# Mutating a minibinder against an archaeal sigma factor domain

The target is an archaeal RNA polymerase sigma factor 70 region 4 type 2 domain-containing protein, possibly one domain of it.

Target sequence: MKNNKKKEEYISIPSHVLKDRTLSVLEALVEYLKEKQNLTYHEISILINRDERNIWTVYSRAKKKRENARKRNKK

Starting minibinder: SLLETIVEAIQIIKKVPVMKGQMSSKIRRKFEDVDESVEEILEMARNGMEEEAEELLLNVFQNLLSFVIRELNQ

Predicted complex (target, then binder):
């Protein structure tokens, strides 16, 4: 079963996102709700059924990952 | 599990057009198509194709998110 993972990772758009999906999916969701839909942390916490402090932490991690990706921008 | 996380995220995204009062026939039809795809993919996972199911479900999630971003920014 593990041998099939190599091809699946190669086909998928970003291979690392697939392996770290639980955190990446939640981060993308919270980032969207916060930035594109302008929801407050409280509104997001109710919608997702998670504590506000957890939502704040997830959002902070998403922004940090984005900032780190920009700083590692090599051509 | 990752499958359960993605399914939950999809259901949350489907609530956004309702909250914004922007539900339409186009959006409802898309959500129905997504639901059908999710059911098929979850059956794949139950049949032992778990990693293929995860990849497909993640693609469904990203496609749905892109769709909603386009439709609600109008």
């Amino acid at each position: 079963m593990k041998n099939n993972k190599k091809k699946e990772e190669y086909i998928s758009i970003p291979s690392h996102v697939l392996k770290d999906r639980t955190l990446s999916v939640l981060e993308a969701l919270v980032e969207y709700l916060k930035e594109k839909q302008n929801l407050t942390y409280h509104e997001i916490s109710i919608l997702i059924n998670r504590d506000e402090r957890n939502i704040w932490t997830v959002y902070s991690r998403a922004k940090k990952k984005r900032e780190n990706a920009r700083k590692r921008n090599k051509k | 599990s990752l499958l359960e996380t993605i399914v939950e995220a999809i259901q949350i995204i489907k609530k956004v057009p309702v909250m914004k009062g922007q539900m339409s026939s186009k959006i409802r039809r898309k959500f129905e198509d997504v639901d059908e795809s999710v059911e098929e993919i979850l059956e794949m996972a139950r049949n032992g194709m778990e990693e293929e199911a995860e990849e497909l479900l993640l693609n469904v999630f990203q496609n749905l998110l892109s769709f909603v971003i386009r439709e609600l920014n109008q």

The binder docks through helices 1 and 3. On helix 1, its I12, I13 and V16 cover the target's L29, Y32, L47 and I48, while its K20 hydrogen-bonds to the target's Q37. On helix 3, its L58, F61, L65 and I69 lie along the target's R21, V25 and Y32.

All structures and outcomes here come from computation, and no affinity has been measured. Each mutant is built on the running best and compared with it.

## L2F

L2F scores below the starting design. The leucine, at the beginning of helix 1, rests against the target's R21 and T22. A rigid ring may fit there less well, but the mutant has no reliable pose to confirm this.

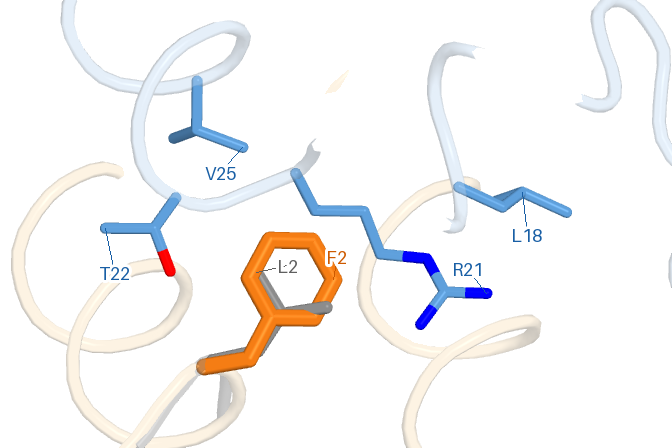
L2F laid onto the earlier pose near the target's R21 and T22, with the old side chain gray, the new one orange and target residues blue. Dashes in these pictures mark polar contacts in a single prediction; the description keeps to bonds found in a majority of the models.

## A9F

Predicted affinity is lower with A9F. This helix 1 alanine only grazes the target's V25 and L29. The mutant cannot be placed confidently, so the apparent gap may be too small for a ring.

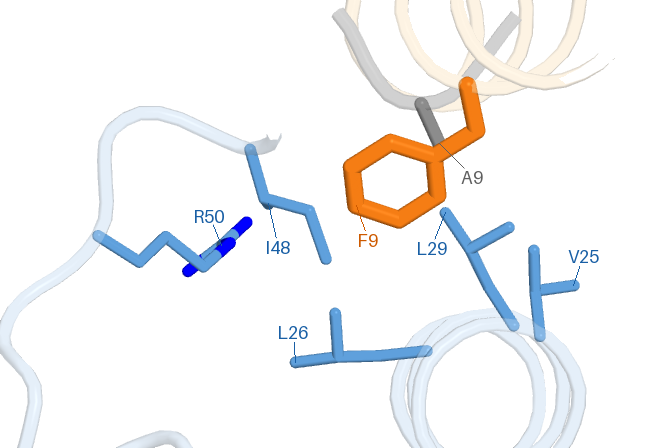
A9F with the target's V25, L29 and I48.

## I13F

I13F ranks far lower. The helix 1 isoleucine meets the target's L29 in the middle of the hydrophobic patch. Phenylalanine is also hydrophobic, so shape is the likelier problem, although the new pose is uncertain.

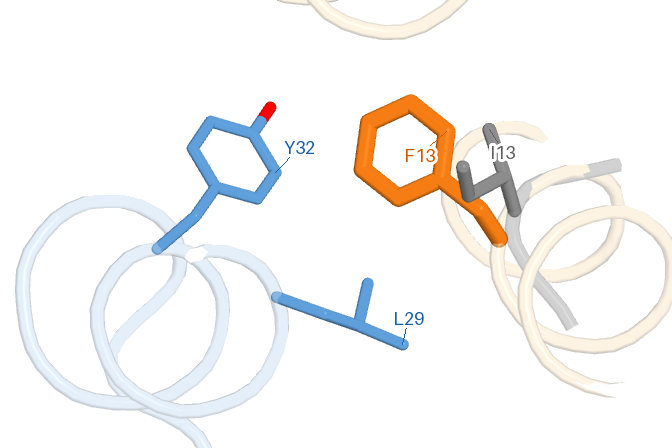
I13F with the target's L29 and Y32.

## L65V

L65V is computed to be unfavorable. Leucine reaches from helix 3 to the ring of the target's Y32, and the shorter valine may fall short. No dependable pose emerges.

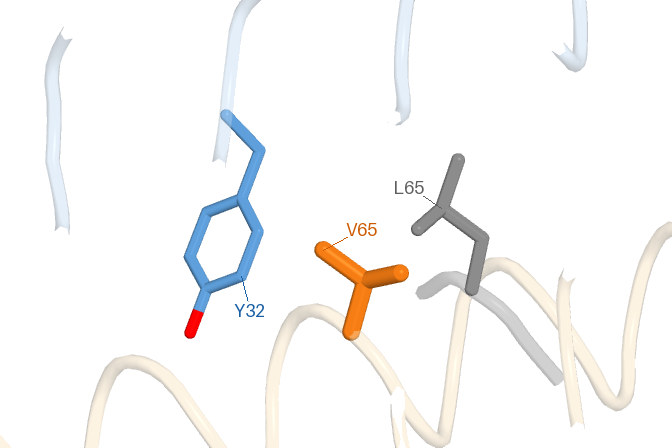
L65V beside the target's Y32.

## E8R, V16W and L58V

Together, E8R, V16W and L58V are expected to reduce affinity sharply. The binder's E8 has no lasting contact, its V16 sits against the target's Y32 and Q37, and its L58 lies along R21. Tryptophan could crowd one site while valine underfills another, but the docking is unresolved and no mutation can be singled out.

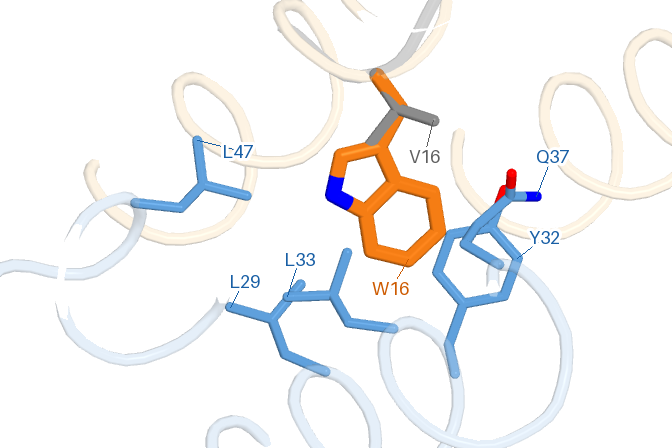
V16W laid onto the earlier pose near the target's Y32, L33 and Q37.

## L2E, I13F, E52N and I69F

The combination of L2E, I13F, E52N and I69F scores below the starting design. It replaces side chains touching the target's R21, T22, L29 and Y32, while the binder's E52 has no regular partner. I13F alone costs more than this whole set, and without a trustworthy pose the difference is unexplained.

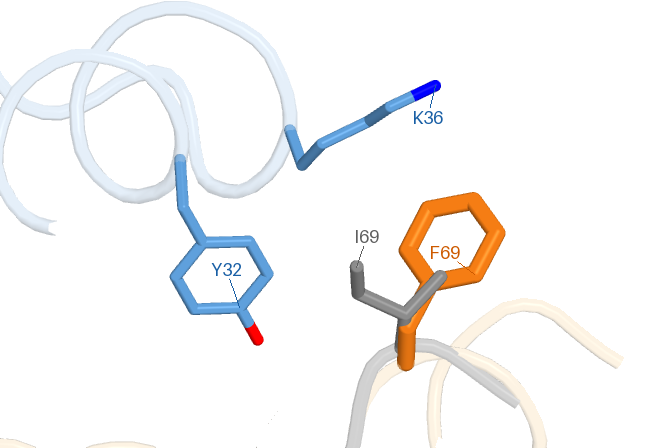
I69F laid onto the earlier pose beside the target's Y32 and K36.

## K20E

K20E ranks lower. The lysine at the end of helix 1 hydrogen-bonds to the target's Q37, including its backbone. Glutamate cannot donate such bonds, a plausible cause, though the mutant's placement is unclear.

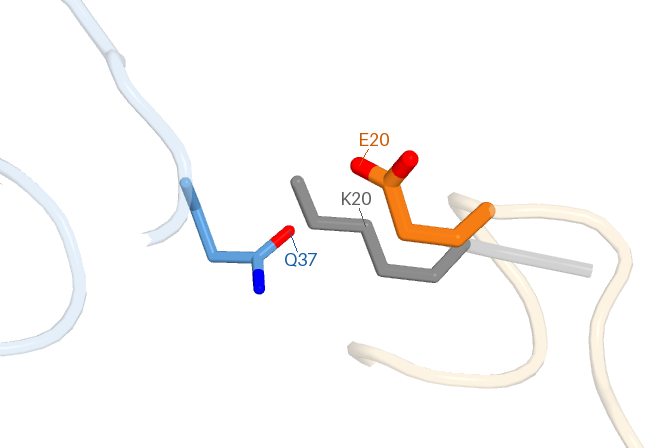
K20E beside the target's Q37.

## L72Q

Predicted affinity is much higher with L72Q, which becomes the running best. Near the end of helix 3, leucine only brushes the target's Y32 and Q37. Glutamine lies against K36 and hydrogen-bonds to its backbone and to Q37. The binder's I6 and I69 also gain contact with the target's V25 and K36, respectively. An amide, able to donate and accept hydrogen bonds, appears to suit this polar rim.

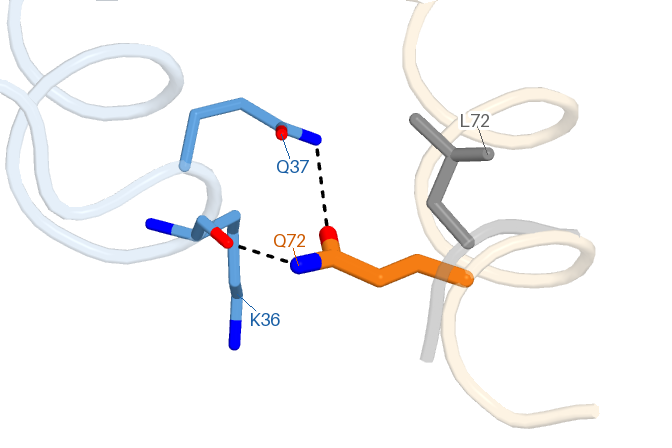
L72Q with the target's K36 and Q37, the old binder laid onto the new pose.

## I12M

I12M scores far below the running best. The helix 1 isoleucine nestles among the target's L29, L47 and I48. Flexible, unbranched methionine probably fills this site less snugly, though no firm pose shows how.

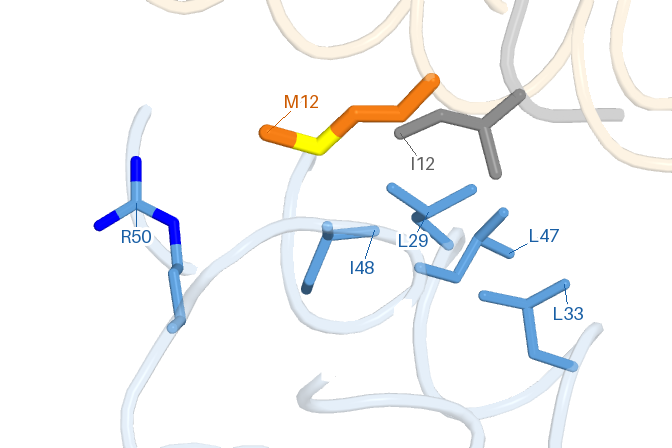
I12M among the target's L29, L47 and I48.

## I6L, I13Q, E51N and E55L

Combining I6L, I13Q, E51N and E55L is computed to be strongly unfavorable. The binder's I6 and I13 contact the target's V25 and L29, its E51 skims the target's I13, and its E55 forms a salt bridge with R21. Making a hydrophobic contact polar and removing a charge partner could both hurt, but the complex is too uncertain to separate them.

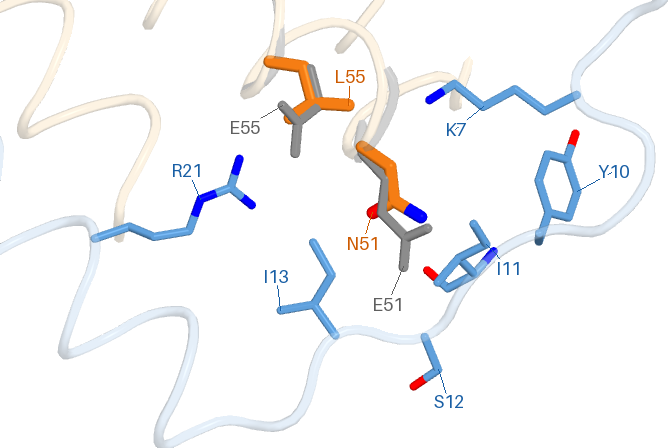
E55L and E51N laid onto the earlier pose near the target's I13 and R21.

## K20T

K20T is expected to reduce affinity. Threonine hardly reaches the target's Q37, so the lysine's hydrogen bonds disappear, and the binder's Q72 no longer rests against K36. Together with K20E, this suggests that the position needs a long hydrogen-bond donor.

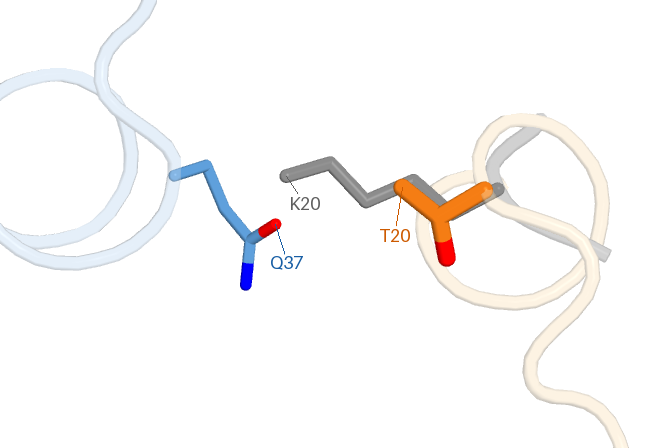
K20T beside the target's Q37.

## I6T, E39K and E40S

The mutant carrying I6T, E39K and E40S ranks higher, and all three are carried forward. Threonine, branched like isoleucine, keeps the contact with the target's V25. Positions 39 and 40, on binder helix 2, have no steady contact before or after. The pose shifts, but the contacts do not explain the gain.

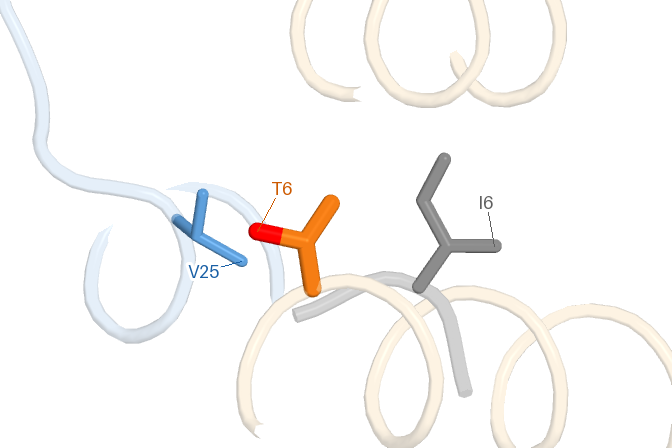
I6T beside the target's V25.

## E51R

E51R scores about level with the running best and is not kept. Neither side chain at this helix 3 position holds a contact with the target, which may be why reversing the charge matters so little.

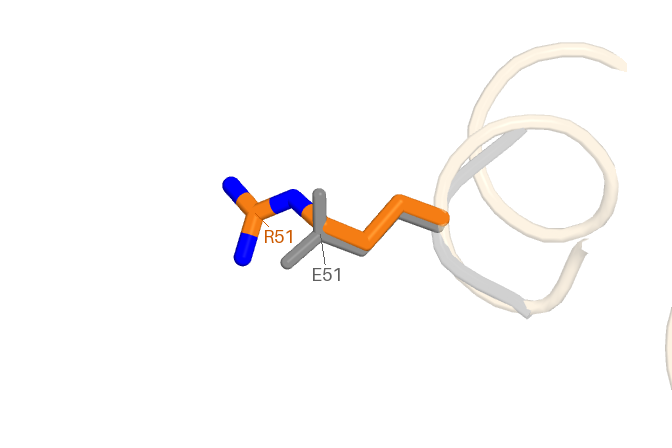
E51R with the old binder laid onto the new pose and no target residue close enough to draw.

## L2R, E36L, N63R and L65F

Predicted affinity is far lower with L2R, E36L, N63R and L65F, and the binder shifts. Its position 65 leaves the target's A28 and Y32 for I11, I13 and L29. Its R2 trades a faint V25 contact for hydrogen bonds to the target's L18 and L23 backbone, but approaches the like-charged R21. Binder position 63 loses the target's I13, and position 36 stays out of contact.

The binder's L58 gains the target's L18, but its I12 loses L47, its K20 a bond to Q37 and its E55 the salt bridge to R21. The new contacts apparently cannot replace the old.

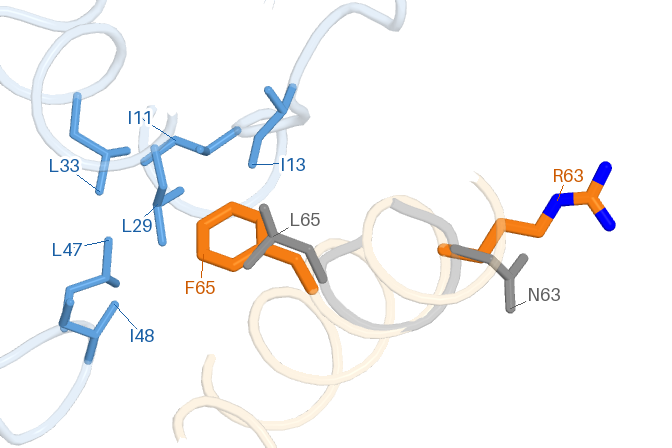
L65F and N63R near the target's I11, I13 and L29, the old binder laid onto the new pose.

## A9S, K15Y and N59D

A9S, K15Y and N59D together rank far lower. The binder's A9 lightly touches the target's V25 and L29, and its K15 grazes L47. Its N59 contacts the target's I13 and L18 and hydrogen-bonds to R21. A hydroxyl or bulky ring may disturb the hydrophobic patch, but no convincing pose identifies the cause.

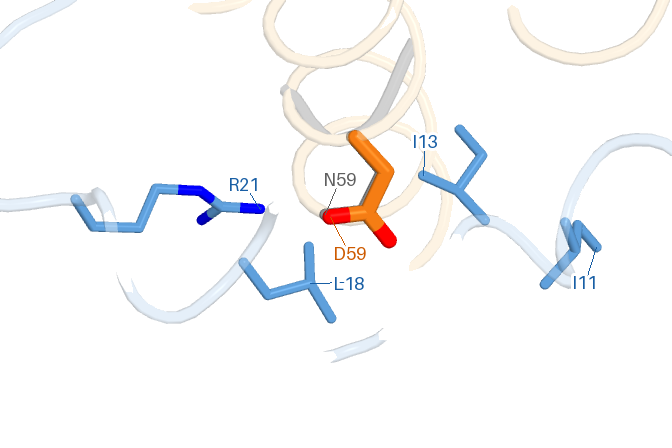
N59D laid onto the earlier pose near the target's I13, L18 and R21.

## P17V, D33E, E51R and N59D

Together, P17V, D33E, E51R and N59D are expected to enhance affinity, and all four are kept. The binder's D59 replaces asparagine's contacts with salt bridges to the target's K19 and R21, a natural pairing for a carboxylate. Its V17, unlike the proline, brushes the target's Y32 and Q37. Binder position 33 loses a faint contact with the target's Y10, and position 51 still has none.

The binder's I13, K15 and V16 gain packing with the target's Y32, L47 and L33, respectively, while its K20 and Q72 lose some contact with Q37 and K36. The salt bridges are a plausible contributor, but N59D also appears in the previous mutant and is never tested alone.

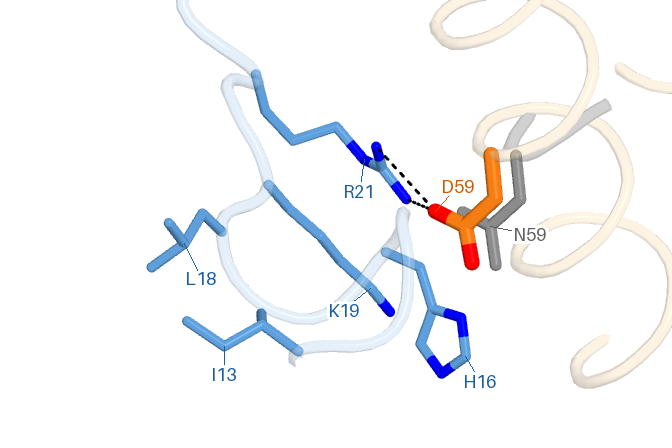
N59D with the target's K19 and R21.

## The final design

The overall best carries I6T, P17V, D33E, E39K, E40S, E51R, N59D and L72Q. It ranks far above the start, with a confidently predicted interface.

Final sequence: SLLETTVEAIQIIKKVVVMKGQMSSKIRRKFEEVDESVKSILEMARNGMEREAEELLLDVFQNLLSFVIREQNQ

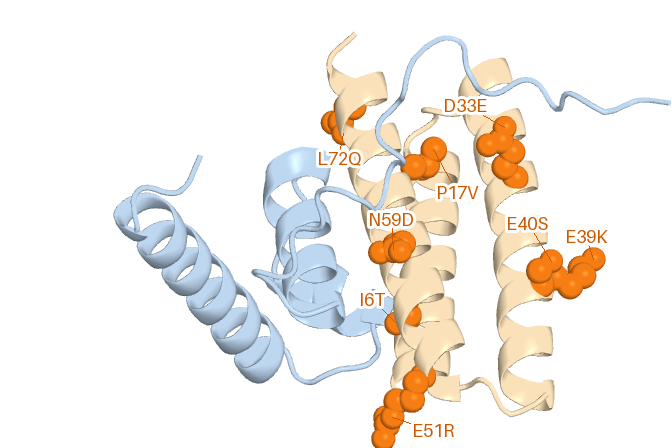
The final complex, with the target pale blue, the binder pale orange and side chains that differ from the start as orange spheres.

## What this target wants

At the center, the predictions favor closely fitted hydrophobic side chains. The binder's I12, I13 and V16 cover the target's L29, Y32, L33, L47 and I48. Its F61, L65, V68 and I69 follow V25, A28 and Y32.

At the edges, they favor polar partners. The binder's K20, Q22 and Q72 hydrogen-bond to the target's K36 and Q37, with L72Q the only gain traced to a single mutation. The binder's acidic E55 and D59 pair with the target's K19 and R21, supported by its L58 and Q62 against R21.

The predictions argue against phenylalanine at binder positions 2, 9 and 13, methionine at 12, valine at 65, and a short or acidic side chain at 20.